User: What chemical problem does this site on Cytochrome C from Campylobacterota pose for an antibody Fv?

Target: MKKVFNITISTLLGLTLITTTLSADVTKGKKIYNQKLKAKCGISGKNFAIKHSQDEWEEIYDSGKLNDEIKKICHGSSIDEKSLPHIYDFAYENANDS

Starting Fv: VH: QVQLQESGPGLVAPSQSLSITCTVSGFSLSSYSVNWVRQPPGKGLEWLGMIDASGSTEYNSALKSRLSISKDNSKSQVFLKMNSLHTDDTARYYCARLKHRAIAYWGQGTTVTVSS VL: DIVLTQSPASLSASVGETVTITCRASGNVSIWLAWYQQKQGKSPQLLVYYADTLKDGVPSRFSGSGSGTQYSLKINSLQPDDFGSYYCQHLYSFPYTFGGGTKLEIK

Folding the sequences together gives this model.
Amino acid sequence: MKKVFNITISTLLGLTLITTTLSADVTKGKKIYNQKLKAKCGISGKNFAIKHSQDEWEEIYDSGKLNDEIKKICHGSSIDEKSLPHIYDFAYENANDS
Amino acid sequence: QVQLQESGPGLVAPSQSLSITCTVSGFSLSSYSVNWVRQPPGKGLEWLGMIDASGSTEYNSALKSRLSISKDNSKSQVFLKMNSLHTDDTARYYCARLKHRAIAYWGQGTTVTVSS
Amino acid sequence: DIVLTQSPASLSASVGETVTITCRASGNVSIWLAWYQQKQGKSPQLLVYYADTLKDGVPSRFSGSGSGTQYSLKINSLQPDDFGSYYCQHLYSFPYTFGGGTKLEIK
Repeated sequence: MKKVFNITISTLLGLTLITTTLSADVTKGKKIYNQKLKAKCGISGKNFAIKHSQDEWEEIYDSGKLNDEIKKICHGSSIDEKSLPHIYDFAYENANDS
Repeated sequence: QVQLQESGPGLVAPSQSLSITCTVSGFSLSSYSVNWVRQPPGKGLEWLGMIDASGSTEYNSALKSRLSISKDNSKSQVFLKMNSLHTDDTARYYCARLKHRAIAYWGQGTTVTVSS
Repeated sequence: DIVLTQSPASLSASVGETVTITCRASGNVSIWLAWYQQKQGKSPQLLVYYADTLKDGVPSRFSGSGSGTQYSLKINSLQPDDFGSYYCQHLYSFPYTFGGGTKLEIK
């Protein structure tokens, strides 16, 4: 019988690395949303992200219209340029078809 | 999986019009923008314009009076038209798609020579 | 229109050297600056987006930096595969102009 501890250790290290990487990226966008937009938008980050599909978020972002869309959803509020990639990553990963 | 491929006339006479077709696959033109870029022989890259998912266009200001970009979503084709050609319009023409606000997907390009 | 000025226009270097290419914008382009590599006869390929983020699969000896109006691409420990032309582009506002290019040649 193979030792479950060896498989478990490798699985835990692999899951920890993958989870930590994904959590760091999602946490940054989610953190920025909660700090800078949530109160102004009046909705949760989840409810913000499900406004669009992944393809729709990507086109909004790549066409330079993400702050325009934020203003539409969040009653005229916008966000600084350096935060836009992180808000995009968060919205894309939690889109209505993700 | 995302692919873009240009098809153009090769040789065109001055004062005539250029028409290039970009055929795309792996994504829908109803969902994504397409950009056009050209490169004269031995020279740098020049952004020409774009057509977005809704069909709205933007053009290089120096070329705007001579350029027209259109598309047919059902055929997965984007069209570049340029009028009143000069020999300076000799270039390799690319269609391209963005990802992460940069040109991540390039066609192989098609060469157009404007010569008598 | 925002003009991007690349320097140098050409550069000769040996395998193993470190080189830096600069891109100066005539107005603020924030993080919306990309770098491309083009080998002779080929389409350009994206190296860097968001001014400093490497595209997946690009070797870590490449690095982008800068903000506002001043940007750089650094190539540590040059390899034979790195010789070719390099272009910056901004995607801040229309038109999405390119720099004039830098040709990197083997010495």

Expert: The site is mostly helical and strongly acidic. Target D55, E58, E59, D62, E81 and D89 lie alongside the less polar Y61, L84, P85 and Y88, with K65 and K82 adding positive charge. A binder has to cover this surface while compensating the carboxylates for the water they lose. All structures and outcomes here are computed by a structure prediction model, with no binding measured. Numbering runs sequentially along each chain.

User: What does light-chain W32S in CDR-L1 do?

Expert: The predicted effect is strongly negative. The tryptophan lies against target Y61, L84 and P85 and hydrogen bonds to E81, whereas the serine variant cannot be placed reliably on the target. Serine is probably far too small to cover that hydrophobic patch. The starting design remains the current lead.

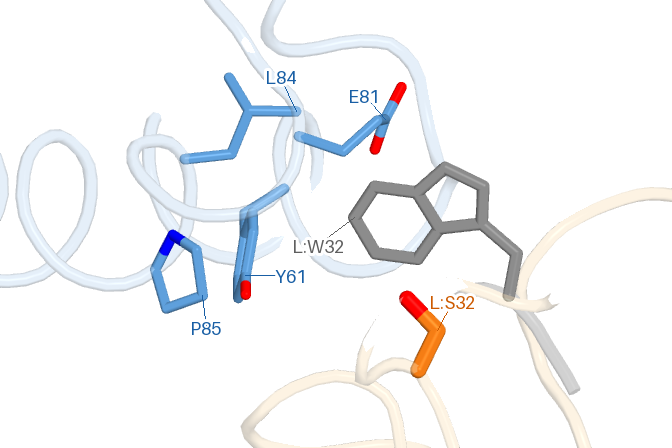
Light-chain W32S beside target Y61, E81, L84 and P85, with the old side chain gray, the new one orange and target residues blue. Here and below, any dashes link polar atoms that lie close in one sampled model; the discussion ignores those that don't recur across predictions.

User: What about heavy-chain S31T/H100K?

Expert: This variant scores above the start and becomes the current lead. In CDR-H1, threonine rests against target D55, which serine only grazed. In CDR-H3, lysine keeps the histidine's backbone hydrogen bond to target D62, adds contact with Y88 and forms a salt bridge with D89. Heavy-chain A53 loses its hold on target E59. A long, positive side chain plausibly suits D89, though the two swaps are not tested apart.

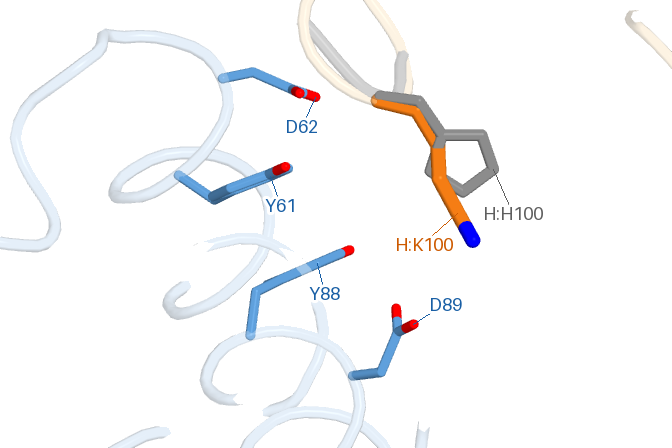
Heavy-chain H100K with target Y61, D62, Y88 and D89.

User: How does heavy-chain K99R/K100H/R101M compare with that lead?

Expert: Predicted affinity is much lower. Arginine at 99 preserves the salt bridge to target E58, and methionine at 101 keeps the contacts with Y61 and D62. Histidine at 100, however, gives up Y88 and D89. CDR-H3 also sheds positive charge facing an acidic surface, a likely cost that cannot be pinned on one swap.

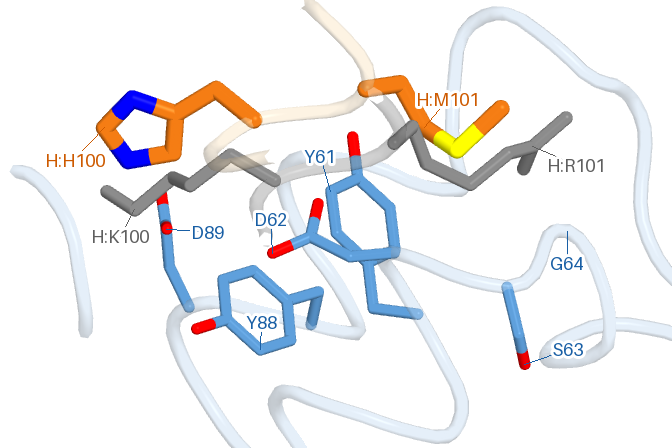
Heavy-chain R101M and K100H with target Y61, D62, Y88 and D89.

User: And heavy-chain S33N with light-chain S30K/W32F?

Expert: It scores far below the current lead, and no dependable bound structure emerges. In the lead, heavy-chain S33 hydrogen bonds to target E59, while light-chain S30 only brushes E81. Phenylalanine is aromatic but lacks the tryptophan's breadth and the ring NH that can bond to E81. That fits the W32S result, although the other swaps may contribute.

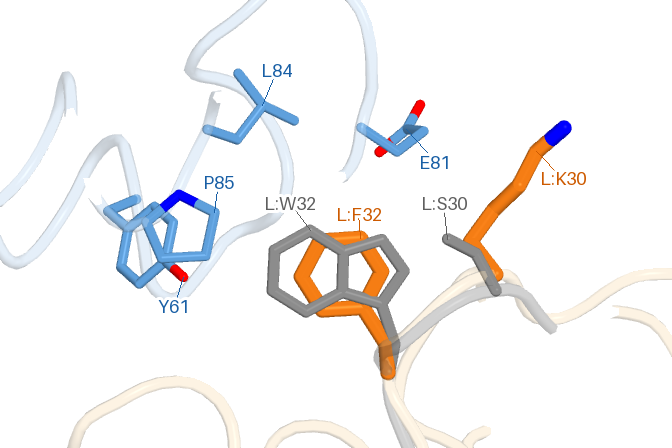
Light-chain W32F and S30K with target Y61, E81, L84 and P85.

User: What happens with heavy-chain Y32F/R97Y/R101F?

Expert: The combination is computed to be highly unfavorable, leaving the binding arrangement uncertain. It removes the Y32 hydroxyl that hydrogen bonds to target D55 and E58, the R97 charge that pairs with E58, and the R101 side chain lying along Y61 and D62. Neutral rings are presumably poor substitutes among so many carboxylates.

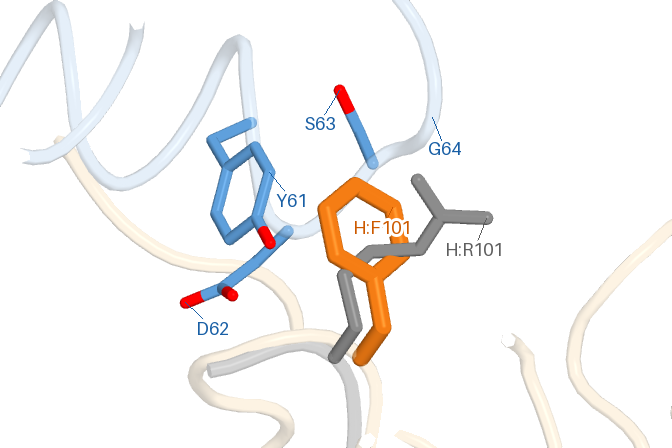
Heavy-chain R101F, laid onto the earlier design's pose, with target Y61, D62, S63 and G64.

User: How does heavy-chain S33G/L98G/K100R fare?

Expert: Its predicted affinity is far lower than the current lead's. Glycine at 33 retains only the backbone hydrogen bond to target E59, and glycine at 98 nearly loses D62, which leucine covered. Arginine at 100 keeps the D89 salt bridge but leaves Y88, and heavy-chain R101 slips off target Y61. The glycines may hollow out the interface and loosen the loops.

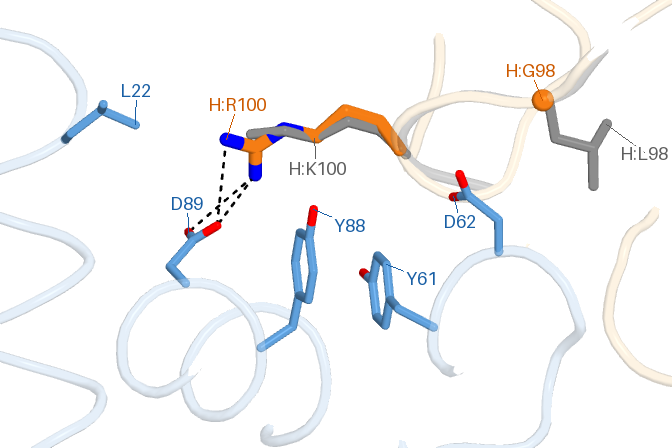
Heavy-chain K100R and L98G with target Y61, D62, Y88 and D89.

User: What does heavy-chain D52L in CDR-H2 do?

Expert: The predicted effect is negative, so the current lead stands. Aspartate forms a salt bridge with target K65, whereas leucine settles against S63, and heavy-chain A53 regains contact with target E59. In this background, those contacts apparently do not repay the lost charge pair.

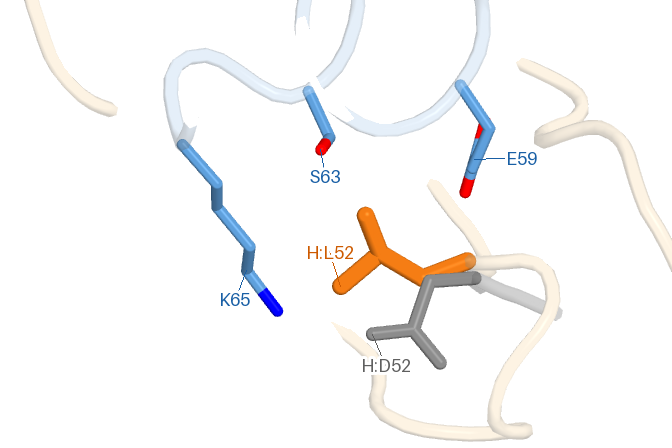
Heavy-chain D52L with target E59, S63 and K65.

User: And heavy-chain T31L/S33Y with light-chain S30N?

Expert: This variant scores well below the current lead, a large drop. Leucine touches target D55 as threonine did, and asparagine sits more closely against E81. Tyrosine trades the serine's side-chain hydrogen bond with E59 for one to the D62 backbone, spreading over E59, D62 and S63. The broader contact does not explain the drop, though burying carboxylates under a bulky ring could be costly.

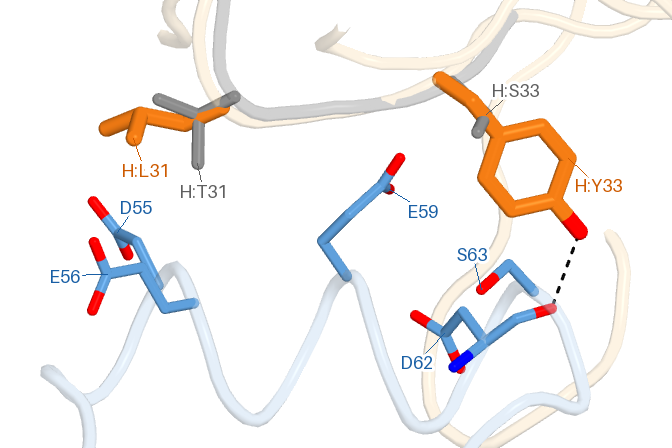
Heavy-chain S33Y and T31L with target D55, E59, D62 and S63.

User: What about heavy-chain Y32K/K100R with light-chain Y96W?

Expert: Predicted affinity is higher, and all three swaps pass into the current lead. Lysine at 32 replaces the tyrosine's hydrogen bonds to target D55 and E58 with salt bridges. Arginine at 100 holds D62 and D89 but leaves Y88. In CDR-L3, tryptophan lies against target S63, which tyrosine hardly reached. Better charge matching and fuller coverage could both help.

Elsewhere, heavy-chain A53 recovers its backbone hydrogen bond to target E59, and heavy-chain R101 draws away from target Y61 and D62 apart from its backbone bond. Heavy-chain D52 now sits close to the like-charged target E59.

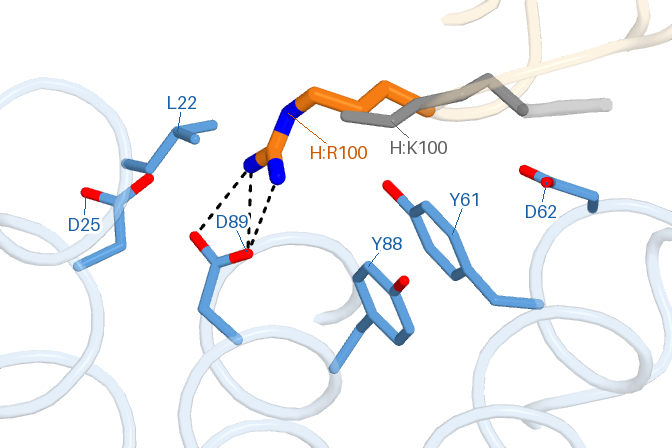
Heavy-chain K100R with target Y61, D62, Y88 and D89.

User: How does heavy-chain K32G with light-chain Y50S turn out?

Expert: The pair is computed to be very unfavorable. Glycine forfeits the salt bridges to target D55 and E58. In CDR-L2, serine loses the tyrosine's hydrogen bond to Y61 and most of its contact with Y61 and P85. Light-chain Y92 also leaves target E81. Both the acidic and hydrophobic patches lose partners, so either could account for the fall.

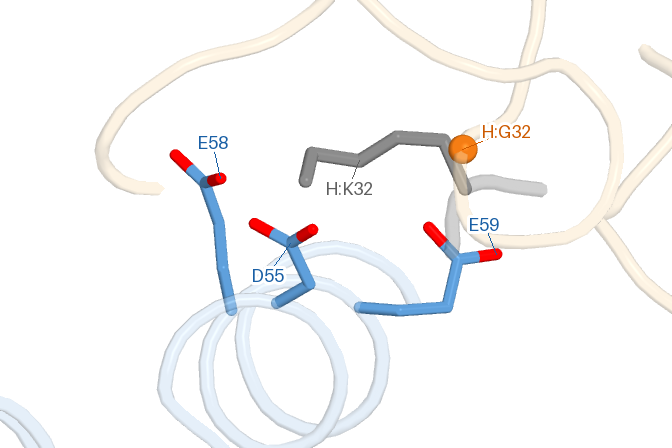
Heavy-chain K32G with target D55, E58 and E59.

User: What does heavy-chain R100K do alone?

Expert: It scores about level with the current lead, which keeps arginine. Both residues make the backbone hydrogen bond to target D62 and the salt bridge to D89. Either long cation seems to serve, suggesting that the earlier gain comes from heavy-chain Y32K, light-chain Y96W or both.

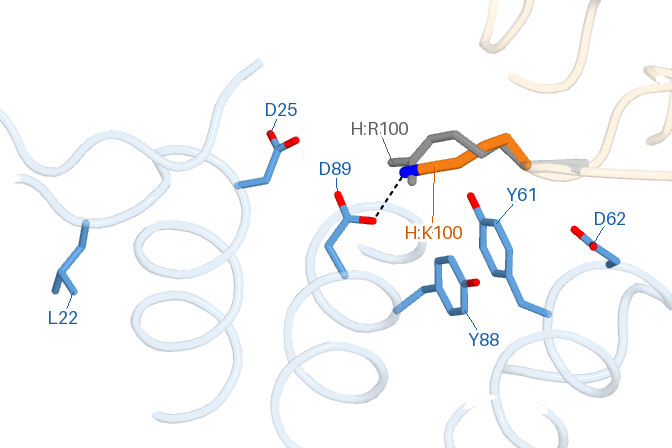
Heavy-chain R100K with target Y61, D62, Y88 and D89.

User: And heavy-chain R100Y/R101S with light-chain Y50W?

Expert: The predicted effect is sharply negative, and the model finds no convincing complex. In the lead, both arginines bond to target D62 through the backbone, and R100 pairs with D89. Removing their charge probably weakens attraction to the site. Tryptophan also lacks the Y50 hydroxyl that can bond to target Y61, but the causes cannot be separated.

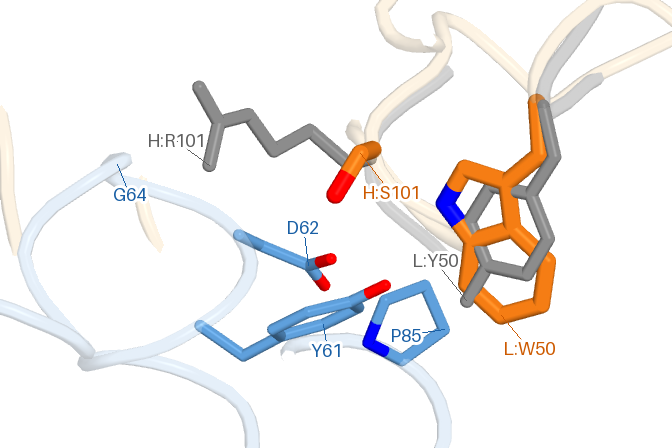
Heavy-chain R101S and light-chain Y50W, laid onto the earlier design's pose, with target Y61, D62, G64 and P85.

User: What about light-chain S30A?

Expert: Predicted affinity is essentially unchanged, and the swap is not kept. Alanine touches target E81 just as serine does, so the hydroxyl looks dispensable. Heavy-chain R101 gains contact with target G64 and heavy-chain D52 moves away from target E59, with no net benefit.

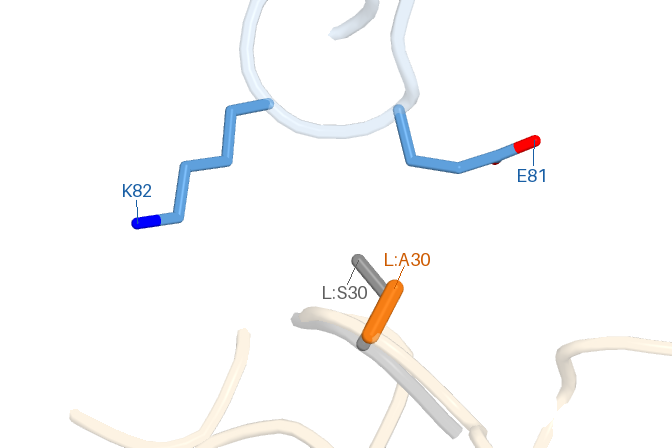
Light-chain S30A with target E81 and K82.

User: How does heavy-chain R97H fare?

Expert: The predicted effect is neutral, and the current lead stays. Arginine's salt bridge to target E58 disappears, and histidine makes no lasting contact. Heavy-chain T31 also leaves target D55, and heavy-chain S33 loses its side-chain bond to target E59. Heavy-chain K99 closes in on target E58 and, with K32 nearby, may make the arginine redundant.

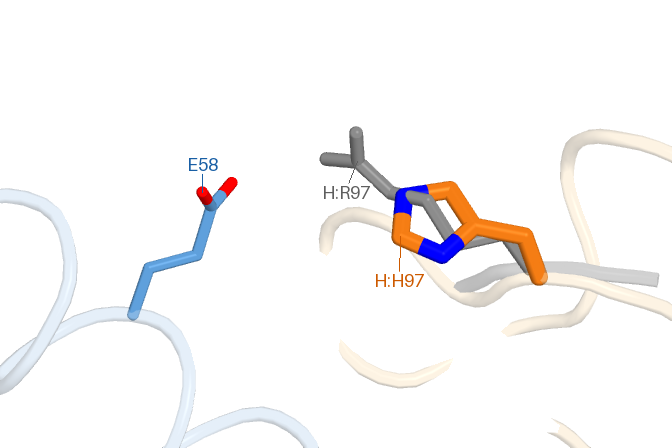
Heavy-chain R97H with target E58.

User: What happens with heavy-chain S33G/D52A?

Expert: It scores below the current lead. Glycine loses the side-chain hydrogen bond to target E59. Alanine removes the like-charge contact with E59, but also the salt bridge to K65, and offers little surface in return. Heavy-chain R101 gains target Y61 and G64, which apparently does not make up for trimming both side chains.

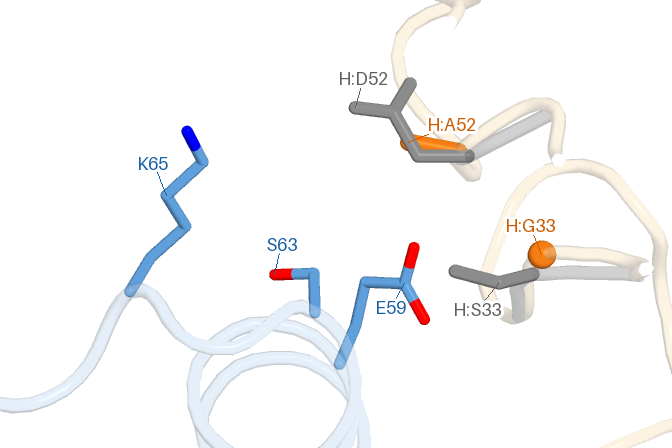
Heavy-chain S33G and D52A with target E59, S63 and K65.

User: And heavy-chain D52L in this background?

Expert: Here it is computed to be favorable and becomes the current lead. Leucine removes the negative charge beside target E59 and lies against both S63 and K65. Heavy-chain E58 takes over the salt bridge to target K65, and heavy-chain R101 gains contact with target D62 and G64, while heavy-chain R97 loses its salt bridge to target E58.

The same swap scored lower earlier, when there was no such repulsion to relieve and K65 gained no replacement partner. Relief alone is probably insufficient, since it brought no gain with light-chain S30A or heavy-chain S33G/D52A. The added coverage and new salt bridge likely matter too.

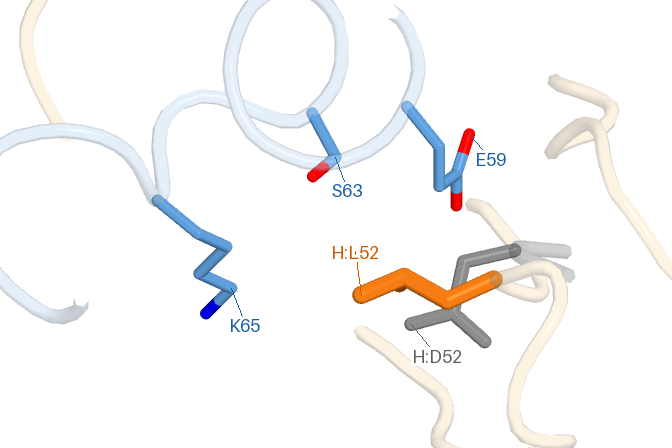
Heavy-chain D52L with target E59, S63 and K65.

User: Which design is best overall?

Expert: The one carrying heavy-chain S31T/Y32K/D52L/H100R and light-chain Y96W. It scores far above the start, and its interface is predicted with confidence.

Final Fv: VH: QVQLQESGPGLVAPSQSLSITCTVSGFSLSTKSVNWVRQPPGKGLEWLGMILASGSTEYNSALKSRLSISKDNSKSQVFLKMNSLHTDDTARYYCARLKRRAIAYWGQGTTVTVSS VL: DIVLTQSPASLSASVGETVTITCRASGNVSIWLAWYQQKQGKSPQLLVYYADTLKDGVPSRFSGSGSGTQYSLKINSLQPDDFGSYYCQHLYSFPWTFGGGTKLEIK

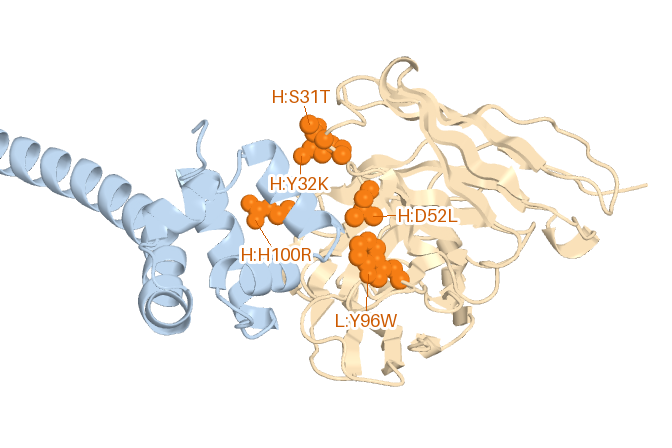
The final complex, with the target pale blue, the binder pale orange and side chains that differ from the start as orange spheres.

User: What does this target want from a binder?

Expert: The predictions favor positive charge along the acidic surface: heavy-chain K32 and K99 at target E58, lysine or arginine at heavy-chain 100 for target D89, and heavy-chain R101 beside target D62. They also favor large aromatics over target Y61, L84 and P85, with light-chain W32 the best-supported case and Y50 alongside it.

Between these patches, the best design uses small heavy-chain S33 and A53 to hydrogen bond with target E59, and heavy-chain L98 to cover target D62. Heavy-chain L52 and light-chain W96 cover target S63, with the leucine favored only in the background where heavy-chain E58 pairs with target K65. Light-chain 30 tolerates alanine, and heavy-chain 97 histidine.

The predictions argue against shrinking light-chain W32 and, from combined swaps only, against stripping charge from heavy-chain 100 and 101, putting glycine at contact positions or placing bulk at heavy-chain 33.